Designing a minibinder against a DUF6968 domain-containing protein

The surface we are looking at, on a DUF6968 domain-containing protein, consists of an exposed strand edge, a neighbouring helix and the loops around them. An 88-residue minibinder began with its third strand paired to that edge and its sheet against the helix.

Target sequence: MQADRLGKPLFTRTYHYGDGRKLVVRIWNPNKTQAPMFCWYQMGDGSLQRVPGVDPLGALFTAMRAIEMHLSYIRKNTDKELHWKGALPEGELGLPTFYPNDEKKD

Starting binder: MEKLIEEIKKKMKELAEKEGFILVNAYFKVGKDGKITGAVLSIKKEPGSDEFIALVILIDVPEEELKKVVLEKFEEALKELKELLENQ

In silico complex, binder last:
Amino acid sequence: MQADRLGKPLFTRTYHYGDGRKLVVRIWNPNKTQAPMFCWYQMGDGSLQRVPGVDPLGALFTAMRAIEMHLSYIRKNTDKELHWKGALPEGELGLPTFYPNDEKKD
Amino acid sequence: MEKLIEEIKKKMKELAEKEGFILVNAYFKVGKDGKITGAVLSIKKEPGSDEFIALVILIDVPEEELKKVVLEKFEEALKELKELLENQ
Repeated sequence: MQADRLGKPLFTRTYHYGDGRKLVVRIWNPNKTQAPMFCWYQMGDGSLQRVPGVDPLGALFTAMRAIEMHLSYIRKNTDKELHWKGALPEGELGLPTFYPNDEKKD
Repeated sequence: MEKLIEEIKKKMKELAEKEGFILVNAYFKVGKDGKITGAVLSIKKEPGSDEFIALVILIDVPEEELKKVVLEKFEEALKELKELLENQ
């Protein structure tokens, strides 16, 4: 399915690599009035993905978690220095982390 | 760990097919301590489809339990998705 069939994204955020290239992340309104509820998202020019949810808010929340995991994977598995310009604190990717309690607090 | 993840992905592909899906990608998230903390699993219903479904699982287990827990959570997620799609 093409992204333009989904209309305008609910939000768009631009990440940058160290070489200046962009990674544009898009997420769409989970606008379903009956089950199944889905929230669509796209990492750059990659394939459209949809995440199921019990309700629209749940689908949206899970989509944000999926995006965070994609970003974390990219940052960990490439040396392209993925970052969000103007982040405070510096180095943040700007999405909530939903880690299990296996990480130490610093 | 690469060999373990590769083995898990192979088994996940078999599970997806058993439930009527195709596993396209599996992205494993690594936390600060080097442990796997979650995964995003991209699947589709048909070989020619361009519609992908992402399933998110959280992982909070030691490496020796990783294969068992990931496969159990993925199978559970697939069955829940299958029921959800049948109620359209």

Nothing was measured in a lab: every structure and every effect came from computational prediction. Throughout, the changed residues are the binder's, and the partners they touch are the target's.

1. We began with arginine in place of Lys32, methionine in place of Asp50 and glutamate in place of Leu58. The originals touched target Glu103, Met1 and Arg65, respectively. With these changes, predicted recognition improved, and this became the working design. Glu58 formed a salt bridge with Arg65 and met Phe98, while binder Glu51 paired with Arg50. Those charge pairs may have outweighed the lost loop contacts.

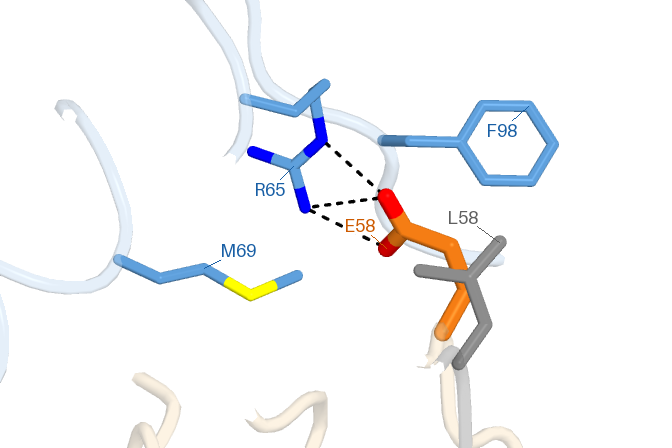
Glutamate (orange) in place of Leu58 (gray), with target Arg65, Met69 and Phe98 in blue. In every panel, a dashed line is a polar contact in that particular model; some don't hold up in repeat predictions, and the text doesn't count them.

2. Next came isoleucine in place of Phe28, lysine in place of Arg32 and serine in place of Asp60. Phe28 had grazed target Tyr73, and Arg32 Asp102; Asp60 had no steady partner. Predicted binding worsened greatly. The changed positions' contacts stayed alike and explained little, though binder Lys29 stopped packing against Glu68 and Met69.

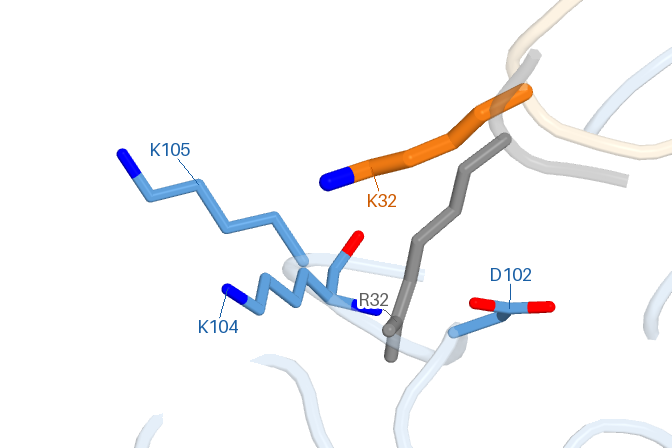
Lysine in place of Arg32, with target Asp102, Lys104 and Lys105.

3. This step put leucine in place of Phe52, glutamine in place of Glu58 and arginine in place of Gln88. Phe52 had touched target Ser47 and Arg50, Glu58 had paired with Arg65, and Gln88 had brushed Pro36. The binder was predicted to be looser than the working design. The salt bridges to Arg65 and Arg50 vanished, perhaps costing more than Leu52's new backbone bond to Leu48 returned.

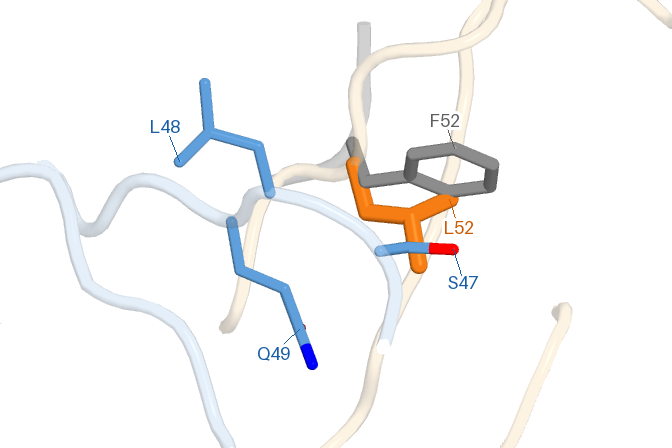
Leucine in place of Phe52, with target Ser47, Leu48 and Gln49.

4. Glutamate went in place of both Ala39, which grazed target Met69, and Phe52, which lay against Ser47. With this pair, modelled recognition deteriorated. Glu52 hydrogen-bonded to Ser47 and Gln49, but binder Lys29 lost its packing against the helix. A charge beside the nonpolar Met69 may have been unwelcome.

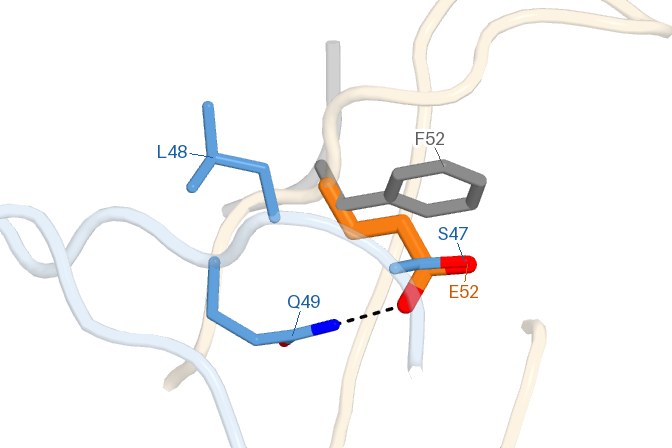
Glutamate in place of Phe52, with target Ser47, Leu48 and Gln49.

5. Then came arginine in place of Ala54, glutamine in place of Glu58 and glutamate in place of the unengaged Asp60. Ala54 had sat against target Tyr41, bonded to the Arg50 backbone, while Glu58 held Arg65. Computed binding worsened sharply. No reliable arrangement emerged, possibly because arginine could not fit where the strands paired.

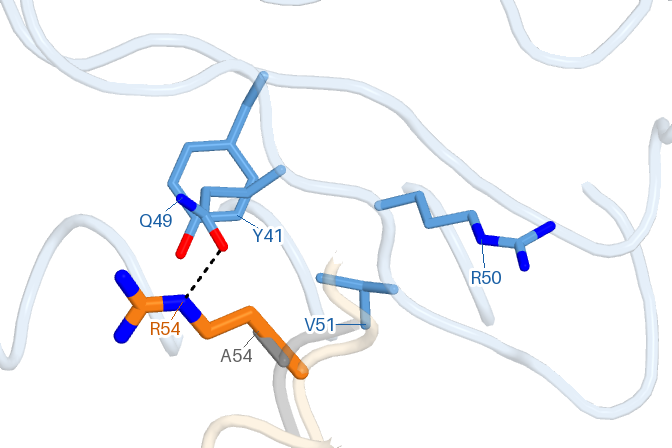
Arginine in place of Ala54, with target Tyr41, Gln49, Arg50 and Val51.

6. Here we had methionine in place of Lys29, serine in place of Ala39 and leucine in place of Phe52. Lys29 had salt-bridged target Glu68, Ala39 had grazed Met69, and Phe52 had lined the strand edge. The prediction was a far looser binder. It docked differently, with Met29 on Phe98 and Leu52 on Tyr73, suggesting that lysine had helped position it.

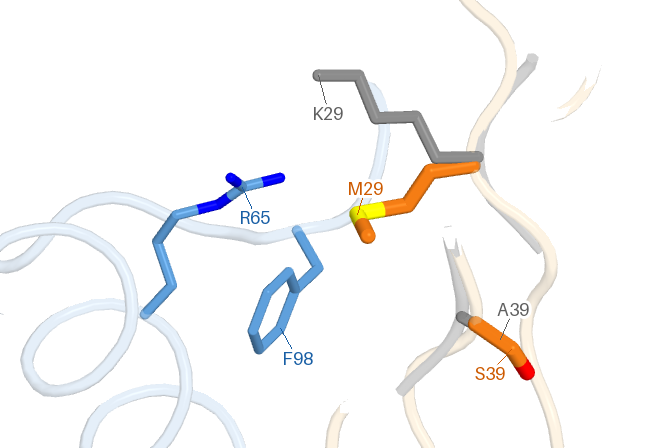
Methionine in place of Lys29 and serine in place of Ala39, with target Arg65 and Phe98.

7. This step brought phenylalanine in place of Gly38, glutamate in place of Met50 and aspartate in place of Glu58. Gly38 had skimmed target Met69, Met50 had no steady partner, and Glu58 had met Arg65 and Phe98. Predicted recognition deteriorated badly. Asp58 kept both partners, yet the binder shifted and Phe38 found no lasting contact. Its bulk may have disturbed the second strand.

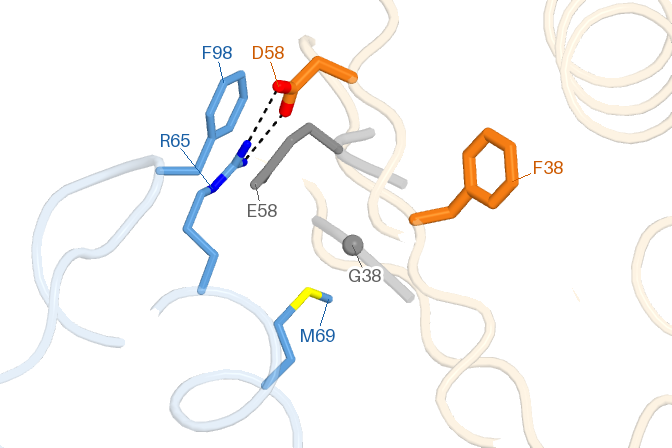
Aspartate in place of Glu58 and phenylalanine in place of Gly38, with target Arg65, Met69 and Phe98.

8. Next were isoleucine in place of Gly38, threonine in place of Ile53 and phenylalanine in place of Ala54. The originals lay by target Met69, Arg50 and Tyr41, respectively. Modelled binding worsened greatly. The binder could not be placed with confidence; crowding at two formerly small positions was a plausible cause.

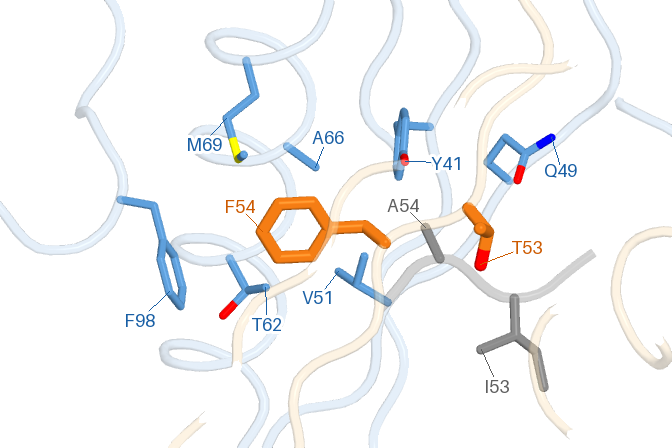
Phenylalanine in place of Ala54 and threonine in place of Ile53, with target residues including Tyr41, Gln49 and Val51.

9. Asparagine went in place of Lys29, which spanned target Glu68, Met69 and Ser72, and phenylalanine in place of Leu85, which brushed Pro36 and Phe38. The binder was expected to be much looser. Asn29 bonded to the Met69 backbone and Phe85 rested on Phe38, apparently poor compensation for lysine's reach and charge.

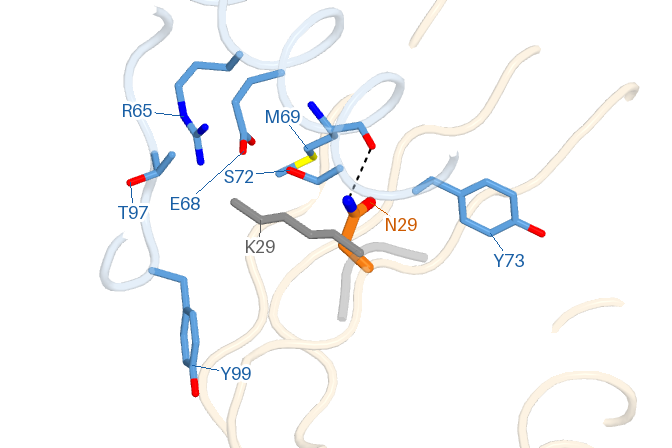
Asparagine in place of Lys29, with target residues including Glu68, Met69 and Ser72.

10. Isoleucine went in place of Tyr27, and proline in place of both Val30 and Glu58. Tyr27 had touched target His70 and Tyr73, Val30 had met Lys76, and Glu58 had held Arg65 and Phe98. Predicted recognition improved, and all three entered the working design. Ile27 kept Tyr73, Pro30 kept Lys76, and binder Val56 joined Pro58 against Phe98. Nonpolar packing may have made the Arg65 salt bridge dispensable.

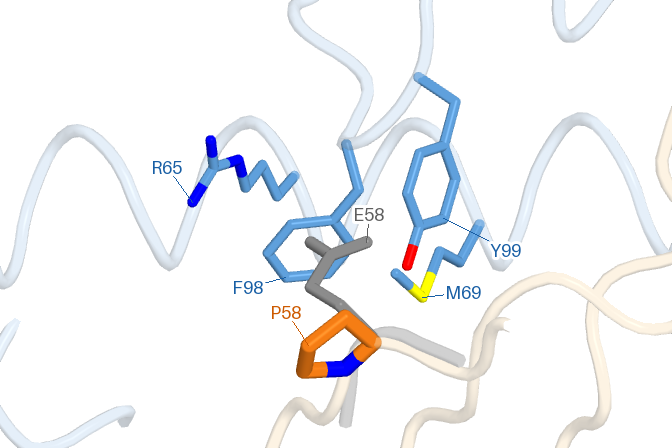
Proline in place of Glu58, with target Arg65, Met69, Phe98 and Tyr99.

11. Aspartate went in place of both Gly31 and Met50, and isoleucine in place of Phe52. Gly31 had grazed target Asp102, Met50 had brushed Met1 and Leu48, and Phe52 had covered Ser47 and Gln49. Computed binding held about level, so the working design stayed. Asp31 hydrogen-bonded to Asn101 and Asp50 to Met1, but binder Arg32 and Thr37 lost contacts with Asp102, perhaps an even trade.

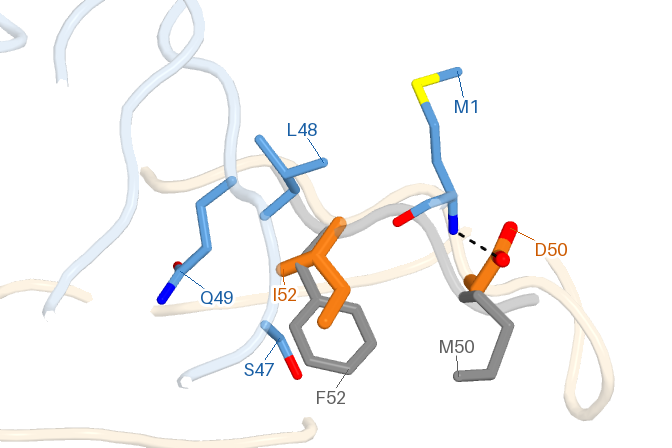
Isoleucine in place of Phe52 and aspartate in place of Met50, with target Met1, Ser47, Leu48 and Gln49.

12. Then came leucine in place of Ile27, alanine in place of Ile53 and methionine in place of Ala54. Ile27 had touched target Tyr73, Ile53 both Phe38 and Arg50, and Ala54 Tyr41. The prediction was a much looser binder. It sat differently, with Leu27 on Tyr99 and Met54 on Ala66 and Met69. Reversing the large and small side chains probably upset the strand pairing.

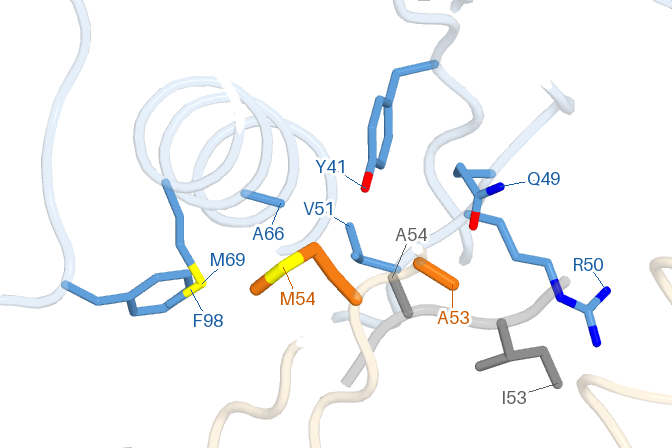
Methionine in place of Ala54 and alanine in place of Ile53, with target residues including Tyr41, Arg50, Ala66 and Met69.

13. This step put alanine in place of Pro30, isoleucine in place of Ala54 and glutamate in place of Gln88. These had rested on target Lys76, Tyr41 and Pro36, respectively. Modelled recognition deteriorated steeply. Ile54 added Gln49 and Val51, and Glu88 salt-bridged Arg50, but Ala30 lost touch and binder Lys29 and Arg32 lost bonds to Asp102. Extra bulk may have levered that side away.

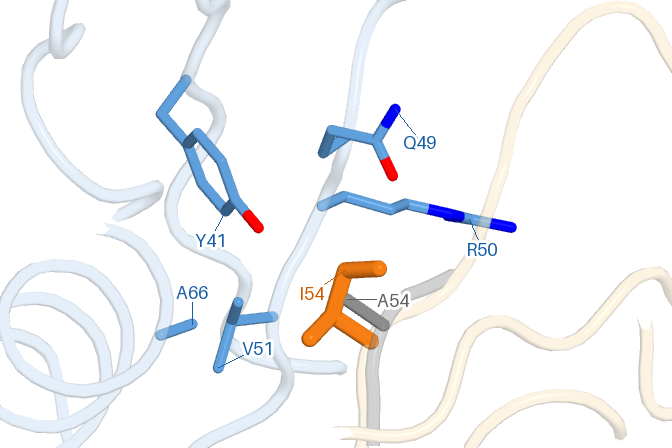
Isoleucine in place of Ala54, with target residues including Tyr41, Gln49 and Val51.

14. Next were alanine in place of Val40, valine in place of Ile59 and glutamate in place of Leu84. Val40 had nestled against target Ala66, Met69 and His70, Ile59 had grazed Tyr99, and Leu84 had met Pro36. Predicted binding worsened severely. No dependable complex formed, plausibly because too much nonpolar surface was gone.

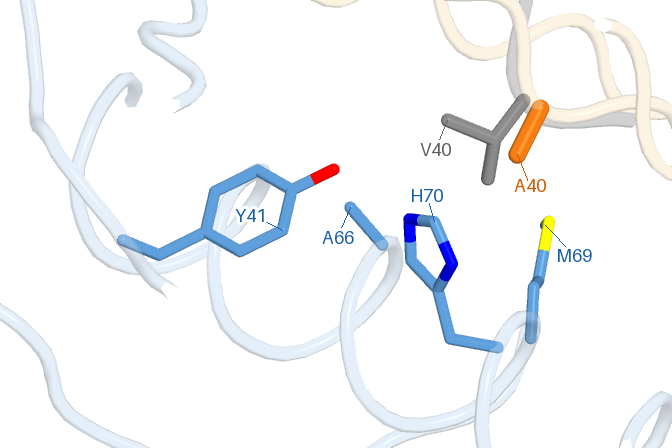
Alanine in place of Val40, with target Tyr41, Ala66, Met69 and His70.

15. Valine went in place of Phe28, which skimmed target Tyr73, and isoleucine in place of Thr37, which touched Tyr99 and hydrogen-bonded to Asp102. The binder was computed to be far looser. Its placement was uncertain, leaving no contacts to read; losing threonine's hydroxyl or phenylalanine's support of the fold could have mattered.

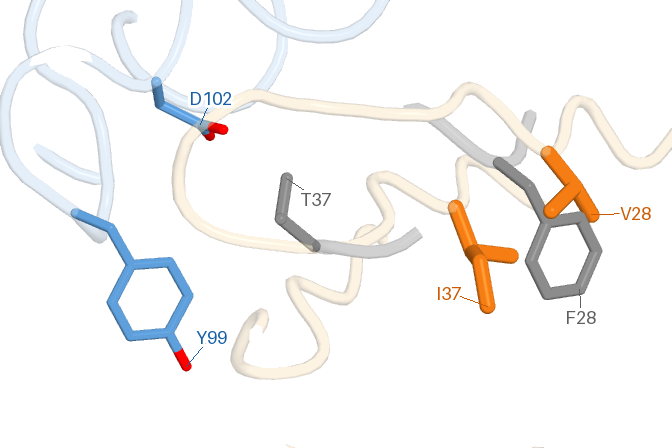
Isoleucine in place of Thr37 and valine in place of Phe28, with target Tyr99 and Asp102.

16. Here we had histidine in place of Gly31, arginine in place of Ile53 and tryptophan in place of Ile59. Ile53 had leaned on target Phe38 and Arg50, while the others brushed Asp102 and Tyr99. Predicted recognition deteriorated greatly. No trustworthy arrangement appeared, perhaps reflecting repulsion from Arg50 or crowded loops.

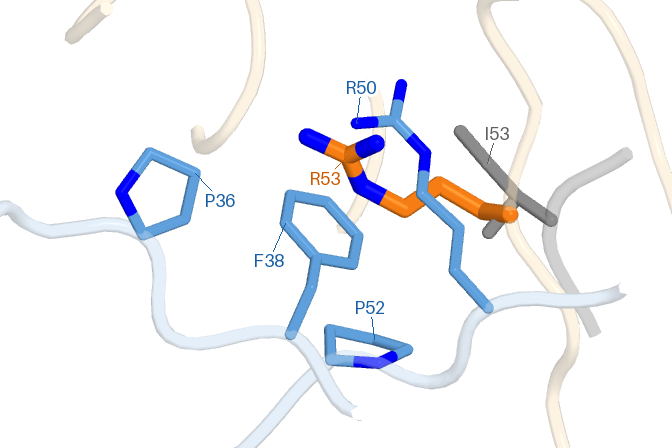
Arginine in place of Ile53, with target Pro36, Phe38, Arg50 and Pro52.

17. Aspartate went in place of Met50, which brushed target Met1 and Leu48, and isoleucine in place of Phe52, which covered Ser47 and Gln49. Modelled binding improved, and both were kept. Asp50 hydrogen-bonded to the Met1 backbone, likely securing the binder's loop, while Ile52 retained Gln49 and the backbone bond to Arg50. Step 11 differed only by Asp31, which had apparently cancelled this gain.

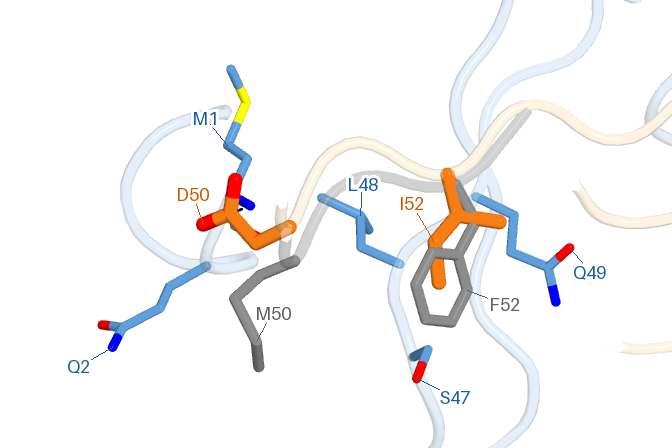
Isoleucine in place of Phe52 and aspartate in place of Met50, with target Met1, Gln2, Ser47, Leu48 and Gln49.

That last design was the best overall, predicted to bind far better than the start, with a confidently modelled interface. It carried Ile27, Pro30, Arg32, Ile52 and Pro58, with the original Asp50 restored.

Final binder: MEKLIEEIKKKMKELAEKEGFILVNAIFKPGRDGKITGAVLSIKKEPGSDEIIALVIPIDVPEEELKKVVLEKFEEALKELKELLENQ

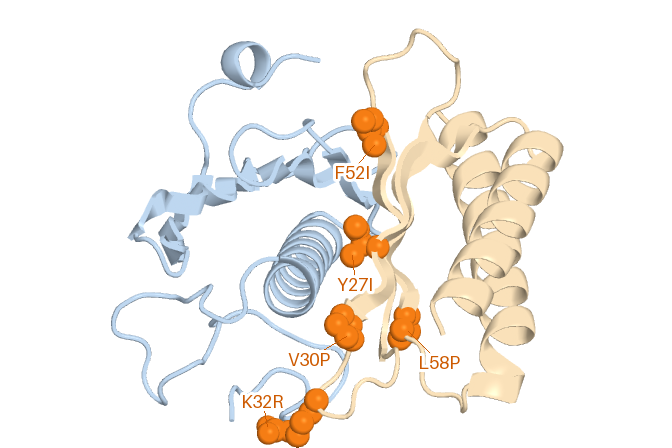
The final complex, with the target pale blue, the binder pale orange and side chains that differ from the start as orange spheres.

So what did this target want? The predictions favored a strand paired with the target's Arg50 backbone through binder positions 52 and 54, with nonpolar Ile53 against Phe38 and a small Ala54 against Tyr41. They favored compact nonpolar side chains at binder positions 27, 30, 40, 56 and 58, covering the target's helix and Phe98. Around that core, they favored polar links: binder Lys29 to Glu68 and Asp102, Arg32 and Thr37 to the Asp102 loop, Asp50 to Met1, and Glu51 to Arg50.

They disfavored enlarging binder Ala54 or Gly38, replacing Lys29, Thr37 or Ile53, shrinking Val40, and putting aspartate at 31. Only that last change was isolated by a direct comparison, so the others remain inferences from changes made together.